# Reading a nanobody interface, one mutation at a time

Our target is a PTS EIIB type-2 domain-containing protein from Bacilli.

Here is its sequence: MNILTVCGMGSGSSLILKMNVDEILEAEGRDAEVEACDIGSVGAHSADLILATRDFKDPLEEYSVDKIFLGNVVDKVAIKKELDKYFEGKGN

And here is the starting nanobody: EVQLVESGGGLVKPGGSLRLSCAASGFTFSDEIMFWFRQAPGKEREFVSAINTRGRTLYADSVKGRFTISRDNAKNSLYLQMNSLRAEDTAVYYCVTTLVLDGEYLLYWGQGTLVTVSS

Co-folded model of the target and the binder:
């Protein structure tokens, strides 16, 4: 499973989000590849799930990939809750 | 009281090396992802490196292969080994973690240590 973490160019926030997602997935024993990218590079990646901040909701609408939108890239509890909900919906 | 205290900054010539340290207290260090950020004069703070609770690391592209992050959970300490330093590495370097303050998750920053790379 391939996951993209998406942020604005040059901010580094997608790398912070990637690190938090990696930590959660490792703790839950889930096997997924997580890659950070900026919004301008999303089309160059193949992904099953995109995690992004809510500011990217409109720019990401053109992609049919599953999406989770977060309010805060450092809010580990909220990120875990959304990931758990997503994987429960997938039967994991 | 949460404290993050950086040390090891200084003046170094291009191509040189420095090792930064961060002493942490006031929280369970081994339970938290730790970060290094930096801020060059006139620029915004930027991500440098992170290390998770299991020792997995992440680096900004600009420092990959030159910087090595590490942690010692027994000493509540975070480290950044900086090799092959360049003028563009000149910045204040910050030790950072995530904390809940007043019900909000936010990055908590140390005071910083200055690294100057100059001939």
């Amino acid at each position: 499973m391939n996951i993209l973490t998406v942020c604005g160019m040059g901010s580094g926030s997608s790398l912070i989000l990637k690190m938090n997602v990696d930590e959660i997935l490792e703790a839950e024993g889930r096997d997924a590849e997580v890659e950070a990218c900026d919004i301008g590079s999303v089309g160059a990646h193949s992904a099953d799930l995109i995690l992004a901040t809510r500011d990217f909701k409109d720019p990401l609408e053109e992609y049919s990939v599953d999406k989770i939108f977060l309010g805060n890239v450092v809010d580990k509890v909220a990120i875990k809750k959304e990931l758990d909900k997503y994987f429960e919906g997938k039967g994991n | 009281e949460v404290q993050l205290v950086e040390s090891g900054g200084g003046l170094v010539k291009p191509g040189g090396s420095l090792r930064l340290s961060c002493a942490a207290s006031g929280f369970t260090f081994s339970d938290e992802i730790m970060f290094w950020f930096r801020q060059a004069p006139g620029k915004e703070r930027e991500f440098v490196s992170a290390i998770n609770t299991r020792g997995r690391t992440l680096y900004a592209d600009s420092v990959k292969g030159r910087f090595t992050i590490s942690r010692d959970n027994a000493k509540n300490s975070l480290y950044l080994q900086m090799n092959s330093l360049r003028a563009e590495d000149t910045a204040v370097y910050y030790c950072v973690t995530t904390l809940v303050l007043d019900g909000e998750y936010l990055l908590y920053w140390g005071q910083g240590t200055l690294v100057t790379v100059s001939s």

Plausible as they may seem, all the structures and binding effects I describe are computed, not measured.

## 1. Tyr105→Leu

For the binder in complex with the target, Tyr105→Leu is predicted to be a strongly affinity-reducing change. In the starting design, our first reference, this CDR3 tyrosine lies against the target's Val74, Asp75 and Val77, while its backbone hydrogen-bonds to target Asn72. Leucine replaces the flat ring with a branched side chain, and the mutant cannot be placed reliably on the target, so I cannot say which contact fails. We keep tyrosine.

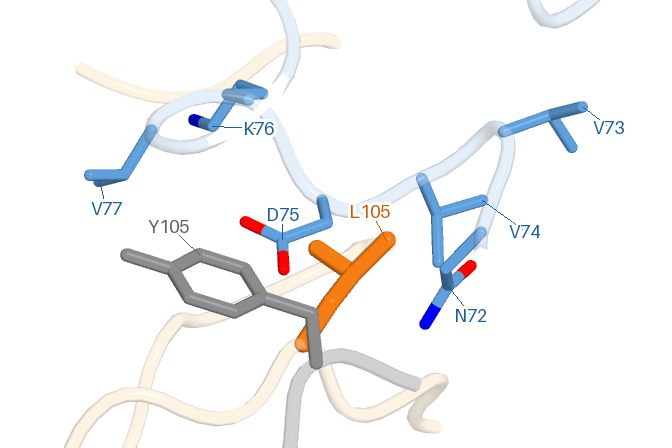
Tyr105→Leu laid onto the reference's pose, with the old side chain gray, the new one orange and target residues Asn72 through Val77 blue. Dashes in these pictures mark polar contacts in a single prediction; the discussion ignores those that don't recur across predictions.

## 2. Asp31→Asn

My prediction is that Asp31→Asn leaves binding about the same. This CDR1 aspartate only grazes the target's Lys76, and asparagine does likewise. You might expect a negative charge near a lysine to matter, but this one seems too peripheral. The reference stays.

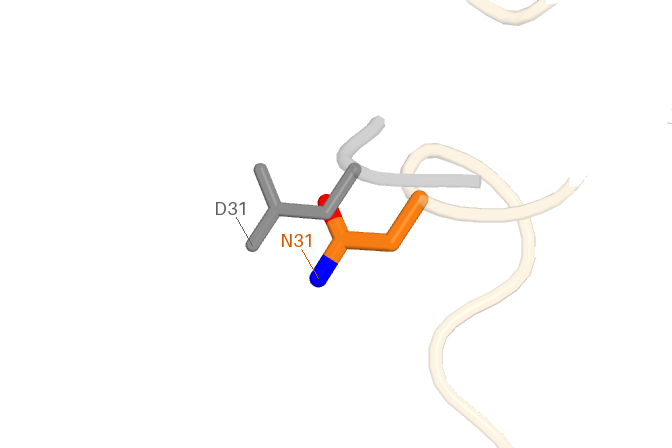
Asp31→Asn, with no target residue close enough to draw.

## 3. Asn52→Lys

A note on Asn52→Lys: it greatly weakens predicted affinity for the target. Asn52, in CDR2, rests against Met19 on a target helix. The target's acidic Asp22, Glu23 and Glu26 are nearby, so a positive charge looks reasonable on paper, yet the mutant has no dependable binding geometry. Perhaps lysine does not fit the space that asparagine occupies. We keep Asn52.

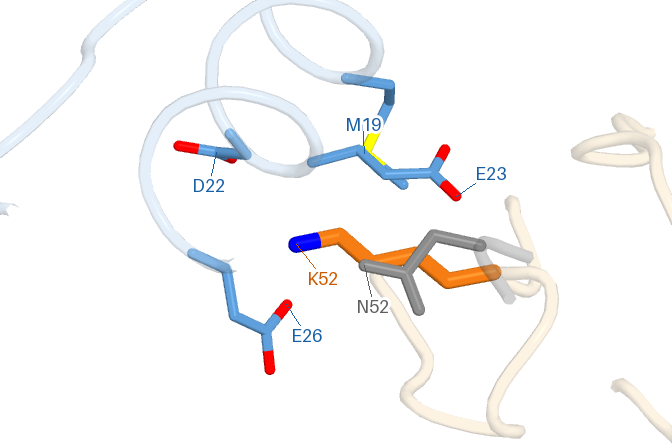
Asn52→Lys beside the target's Met19, Asp22, Glu23 and Glu26.

## 4. Tyr105→Gly

In the modelled complex, Tyr105→Gly is a roughly affinity-neutral change. Glycine gives up the ring's contacts with target Val74, Asp75 and Val77, but keeps the hydrogen bond to Asn72, which needs only a backbone. Set that beside the leucine mutant, and I infer that an ill-fitting side chain here can cost more than having none. Tyrosine remains in the reference.

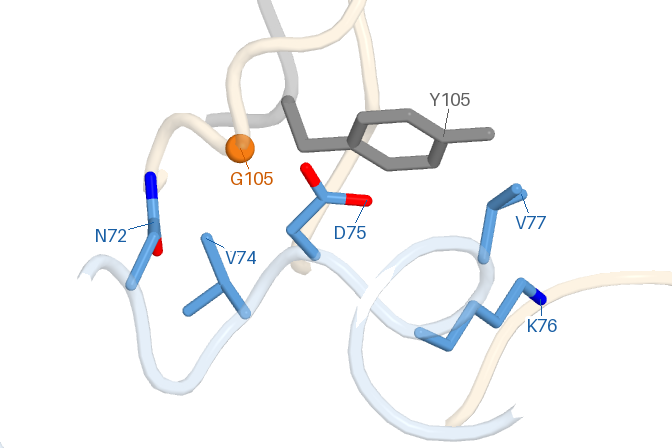
Tyr105→Gly with the target's Asn72, Val74, Asp75, Lys76 and Val77.

## 5. Asn52→Phe

I expect Asn52→Phe to weaken binding severely. A small amide against the target's Met19 becomes a large aromatic ring, and the predicted complex is no longer trustworthy. Phenylalanine often pairs well with methionine, but it needs room and cannot reproduce an amide's hydrogen bonding. Either limitation could matter here, and we set the mutant aside.

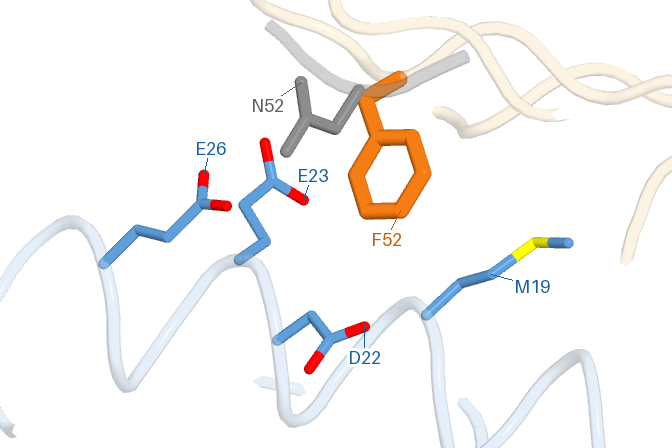
Asn52→Phe near the target's Met19, Asp22, Glu23 and Glu26.

## 6. Leu106→Trp

As for Leu106→Trp, it lowers computed affinity for the target. This CDR3 leucine only brushes the target's Val74, and with tryptophan the binder's placement becomes uncertain. So faint a contact does not explain the loss, though the larger ring might disturb the loop's shape. Leucine stays.

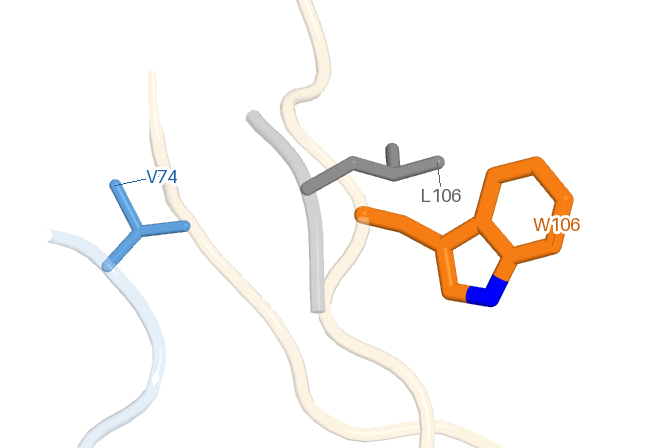
Leu106→Trp next to the target's Val74.

## 7. Asn52→Asp

For the binder on its target, Asn52→Asp is modelled as an affinity-reducing change, though a milder one than lysine or phenylalanine. Where asparagine sits against target Met19, we again get no reliable arrangement to inspect. Aspartate is nearly the same size, so bulk cannot be the whole story, and its charge may be unwelcome near target Glu23 and Glu26. Together, these mutants suggest a need for something both compact and neutral, like the asparagine we retain.

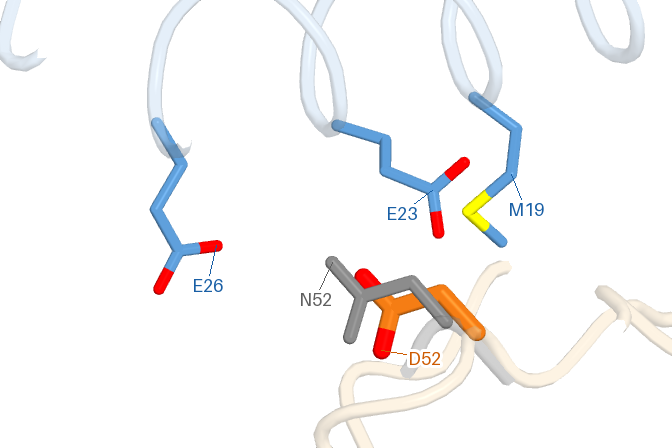
Asn52→Asp with the target's Met19, Glu23 and Glu26.

## 8. Leu58→Gly

My prediction is that Leu58→Gly strengthens binding. The CDR2 leucine touches the target's Leu15, Lys18 and Met19, whereas glycine hardly reaches Met19. But look at its neighbours in the binder: Asn52 now meets target Glu23, Arg54 meets target Ala27, and Arg56 meets target Asp22. I infer that removing the side chain, or freeing the backbone, lets CDR2 settle better along the helix. This mutant becomes the reference.

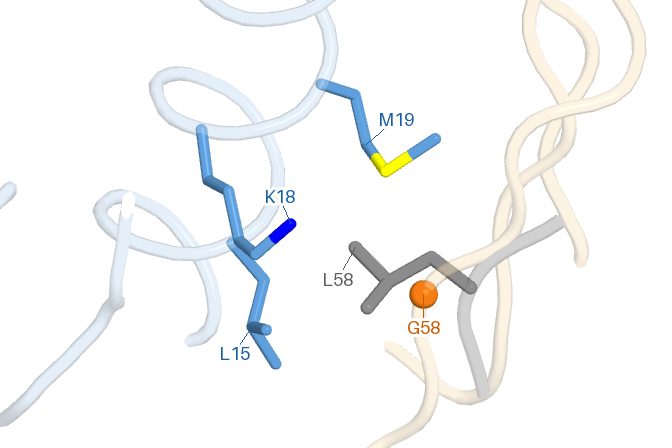
Leu58→Gly opposite the target's Leu15, Lys18 and Met19.

## 9. Arg54→Phe

A note on Arg54→Phe: it improves predicted affinity for the target. In the reference, this CDR2 arginine lies against target Glu26 and Ala27. Phenylalanine keeps both and adds Glu23. Meanwhile the binder's Arg56 gains contact with target Glu26 and leaves Asp22, losing a salt bridge there.

Why would a ring suit an acidic patch? Glutamate has a nonpolar stem beneath its charged tip, and those stems, together with alanine, probably offer a surface for the ring to cover. We carry Phe54 forward with Gly58.

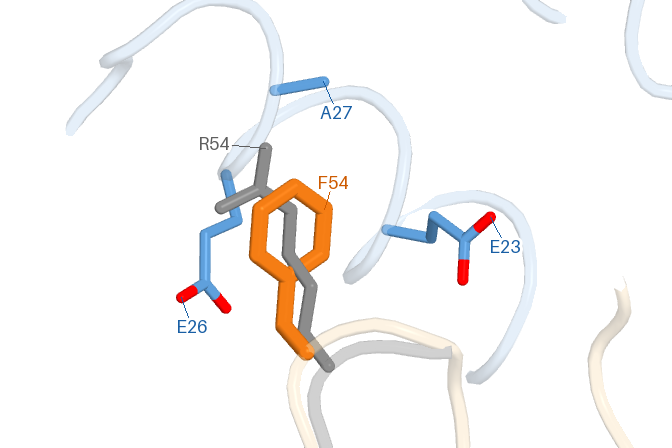
Arg54→Phe beside the target's Glu23, Glu26 and Ala27.

## 10. Tyr105→Trp

In the computed complex, Tyr105→Trp is an essentially affinity-neutral change. Tyrosine now contacts the target's Val74, Asp75, Lys76 and Val77, with its backbone still bonded to Asn72. Tryptophan preserves all of that and adds a hydrogen bond to Asp75. An extra bond need not pay, since polar groups give up water to make it. We stay with tyrosine.

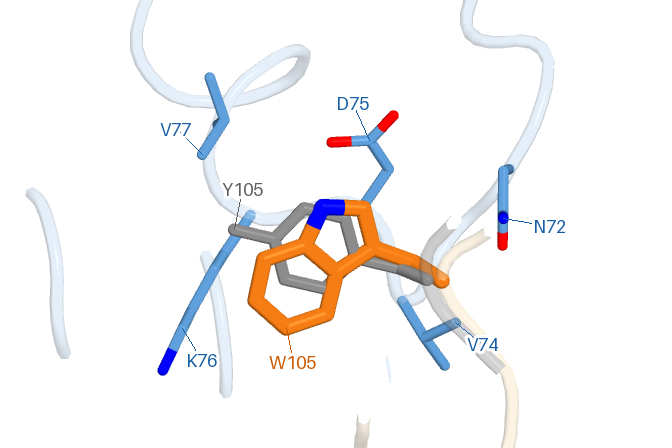
Tyr105→Trp with the target's Asn72 and Val74 through Val77.

## 11. Glu104→Gln

I expect Glu104→Gln to leave binding much as it is. Neither side chain makes a lasting contact with the target from this CDR3 position. Removing the charge while keeping the shape apparently changes little that the target can sense, so the reference stands.

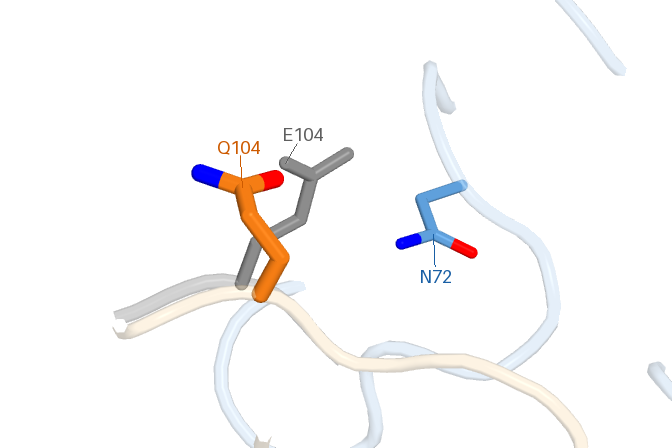
Glu104→Gln and the target's Asn72.

## 12. Asp31→Glu

As for Asp31→Glu, it leaves modelled affinity about where it is. Glutamate carries the same charge one carbon farther out, yet it too only skims the target's Lys76. Neither neutralizing nor lengthening this side chain makes a clear difference, and we keep aspartate.

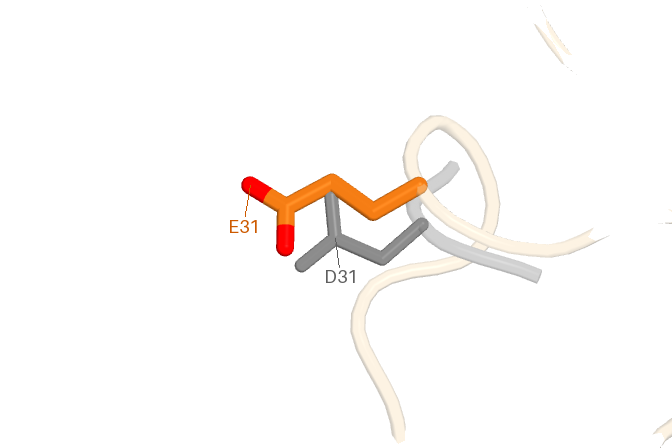
Asp31→Glu, with no target residue near enough to be shown.

## 13. Thr98→Gln

For the binder in complex with the target, Thr98→Gln is predicted to be an affinity-enhancing change. This CDR3 threonine leans on Val74 in a target loop. Glutamine holds that contact and also hydrogen-bonds to Asn20 on the target helix, presumably thanks to its longer reach. The binder's Arg56 loses its packing against target Glu26, and its Tyr105 loses contact with target Lys76, but linking helix and loop seems worth the trade. Gln98 joins the reference.

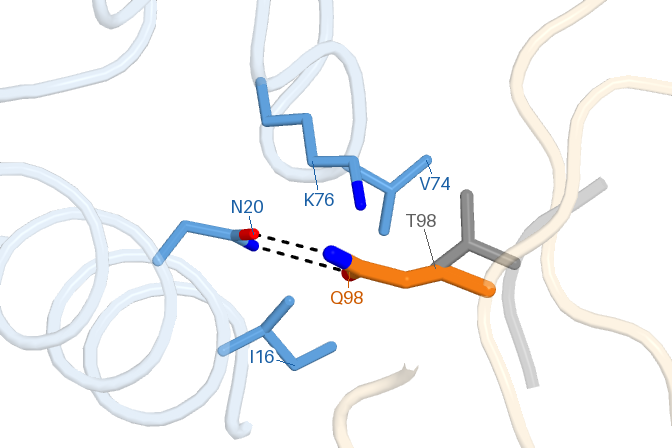
Thr98→Gln among the target's Ile16, Asn20, Val74 and Lys76.

## 14. Phe35→Thr

My prediction is that Phe35→Thr weakens binding sharply. The CDR1 phenylalanine covers the target's Ile16, while threonine makes no persistent target contact. The binder's framework residue Phe47 picks up target Gly12, but that apparently falls well short of compensating. A small polar side chain probably leaves a gap in a hydrophobic part of the interface. We keep Phe35.

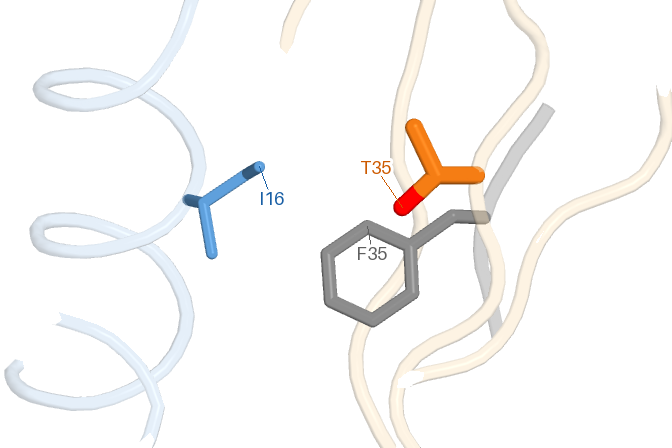
Phe35→Thr opposite the target's Ile16.

## 15. Ile33→Pro

A note on Ile33→Pro: it weakens computed affinity for the target. Isoleucine, also in CDR1, fits against target Met19, Asn20 and Glu23. Proline loses Met19 and makes only glancing contact with Asn20, Glu23 and Lys76. A new backbone hydrogen bond between binder Asp31 and target Lys76 suggests that proline's constrained ring also shifts the loop, without making up for the lost packing. Isoleucine stays.

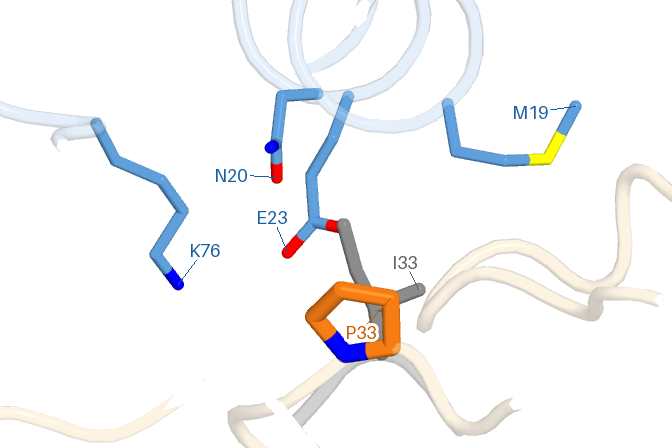
Ile33→Pro with the target's Met19, Asn20, Glu23 and Lys76.

## 16. Phe54→Tyr

In the modelled complex, Phe54→Tyr is close to an affinity-neutral change. Both rings lie across the target's Glu23, Glu26 and Ala27, and the added hydroxyl brings no new contact. That fits the idea that the ring does the work. Phenylalanine remains in the reference.

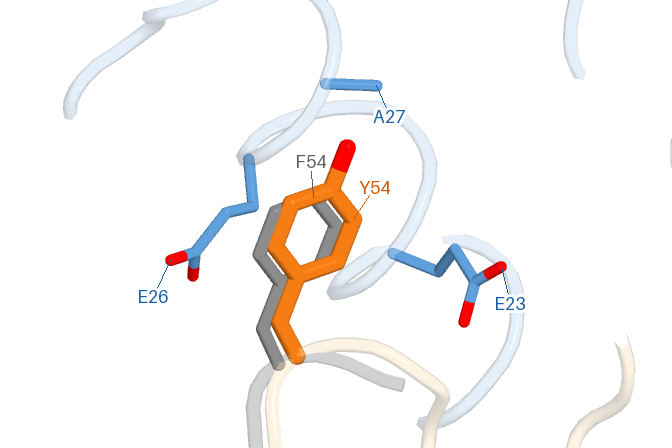
Phe54→Tyr beside the target's Glu23, Glu26 and Ala27.

## 17. Phe54→Leu

I expect Phe54→Leu to weaken binding. Leucine still touches the target's Glu26, but loses Glu23 and Ala27. So being hydrophobic appears not to be enough. Comparing arginine, leucine and the two aromatics, I infer that a broad, flat side chain best spans these neighbouring turns of the helix. We keep Phe54.

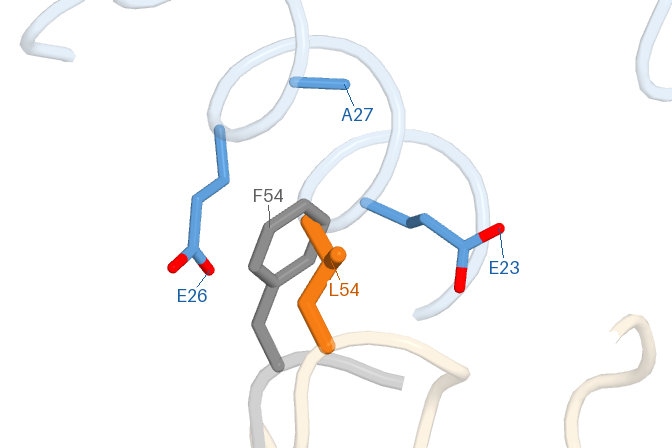
Phe54→Leu near the target's Glu23, Glu26 and Ala27.

## 18. Tyr105→Trp

As for Tyr105→Trp, now made with Gln98 in place, it improves predicted affinity for the target. Tyrosine in this reference contacts target Val74, Asp75 and Val77. Tryptophan keeps those and the backbone bond to Asn72, reaches Lys76, and hydrogen-bonds to Asp75.

Recall that the same mutation is neutral in mutant 10, where tyrosine already touches Lys76. Here tryptophan restores a contact lost on introducing Gln98, which may explain the difference. A mutation's value can depend on the rest of the binder, and this time we carry Trp105 forward.

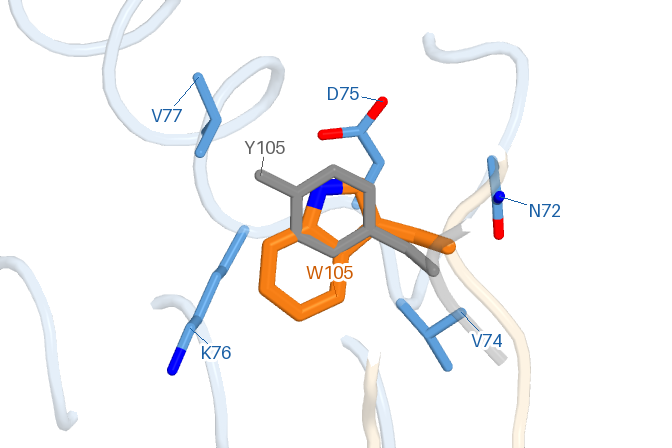
Tyr105→Trp among the target's Asn72, Val74, Asp75, Lys76 and Val77.

## What this target wants from a binder

The best design combines Arg54→Phe, Leu58→Gly, Thr98→Gln and Tyr105→Trp. It is predicted to bind far better than the start, and its interface is modelled with confidence.

Here is its sequence: EVQLVESGGGLVKPGGSLRLSCAASGFTFSDEIMFWFRQAPGKEREFVSAINTFGRTGYADSVKGRFTISRDNAKNSLYLQMNSLRAEDTAVYYCVTQLVLDGEWLLYWGQGTLVTVSS

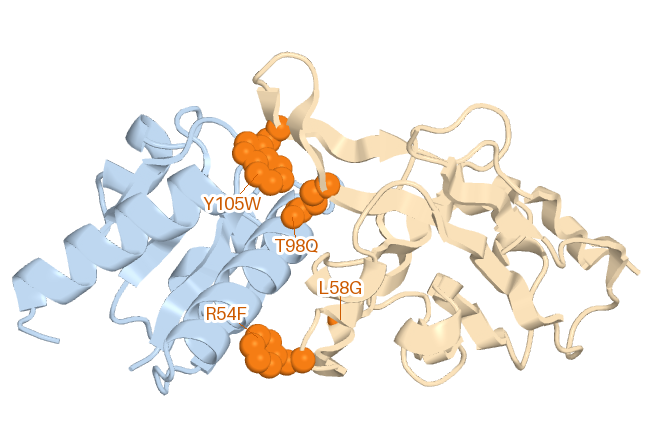
The whole final complex, with the target pale blue, the binder pale orange and the side chains that differ from the start as orange spheres.

First, the predictions favor hydrophobic cover for the target's Leu15, Ile16 and Met19. The binder supplies it with aromatic rings at Phe35, Phe37 and Phe47, and with the aliphatic Ile33 and Ala50. Avoid threonine at 35 and proline at 33, both of which give up some of that cover.

Second, along the acidic stretch of the helix, they favor a mixture of polar groups and an aromatic face. The binder's Asn52 and Thr53 hydrogen-bond to target Glu23, and its Arg56 forms a salt bridge with target Glu26. Binder position 54 does best with phenylalanine or tyrosine, rather than arginine or leucine. Position 52 prefers its compact, neutral amide to the charged or bulky replacements tried, and 58 prefers glycine to leucine.

Third, around the target's loop from Asn72 to Asp75, they favor CDR3 residues that both pack and hydrogen-bond. The binder's Gln98 links target Val74 to Asn20, and in its company Trp105 bonds to target Asn72 and Asp75 while covering Val74 through Val77. Binder Leu107 also meets Val74, and binder Glu32, from CDR1, pairs with target Lys76. Avoid leucine at binder position 105 and tryptophan at 106, and expect little from conservative mutations at 31 and 104, which hardly engage the target.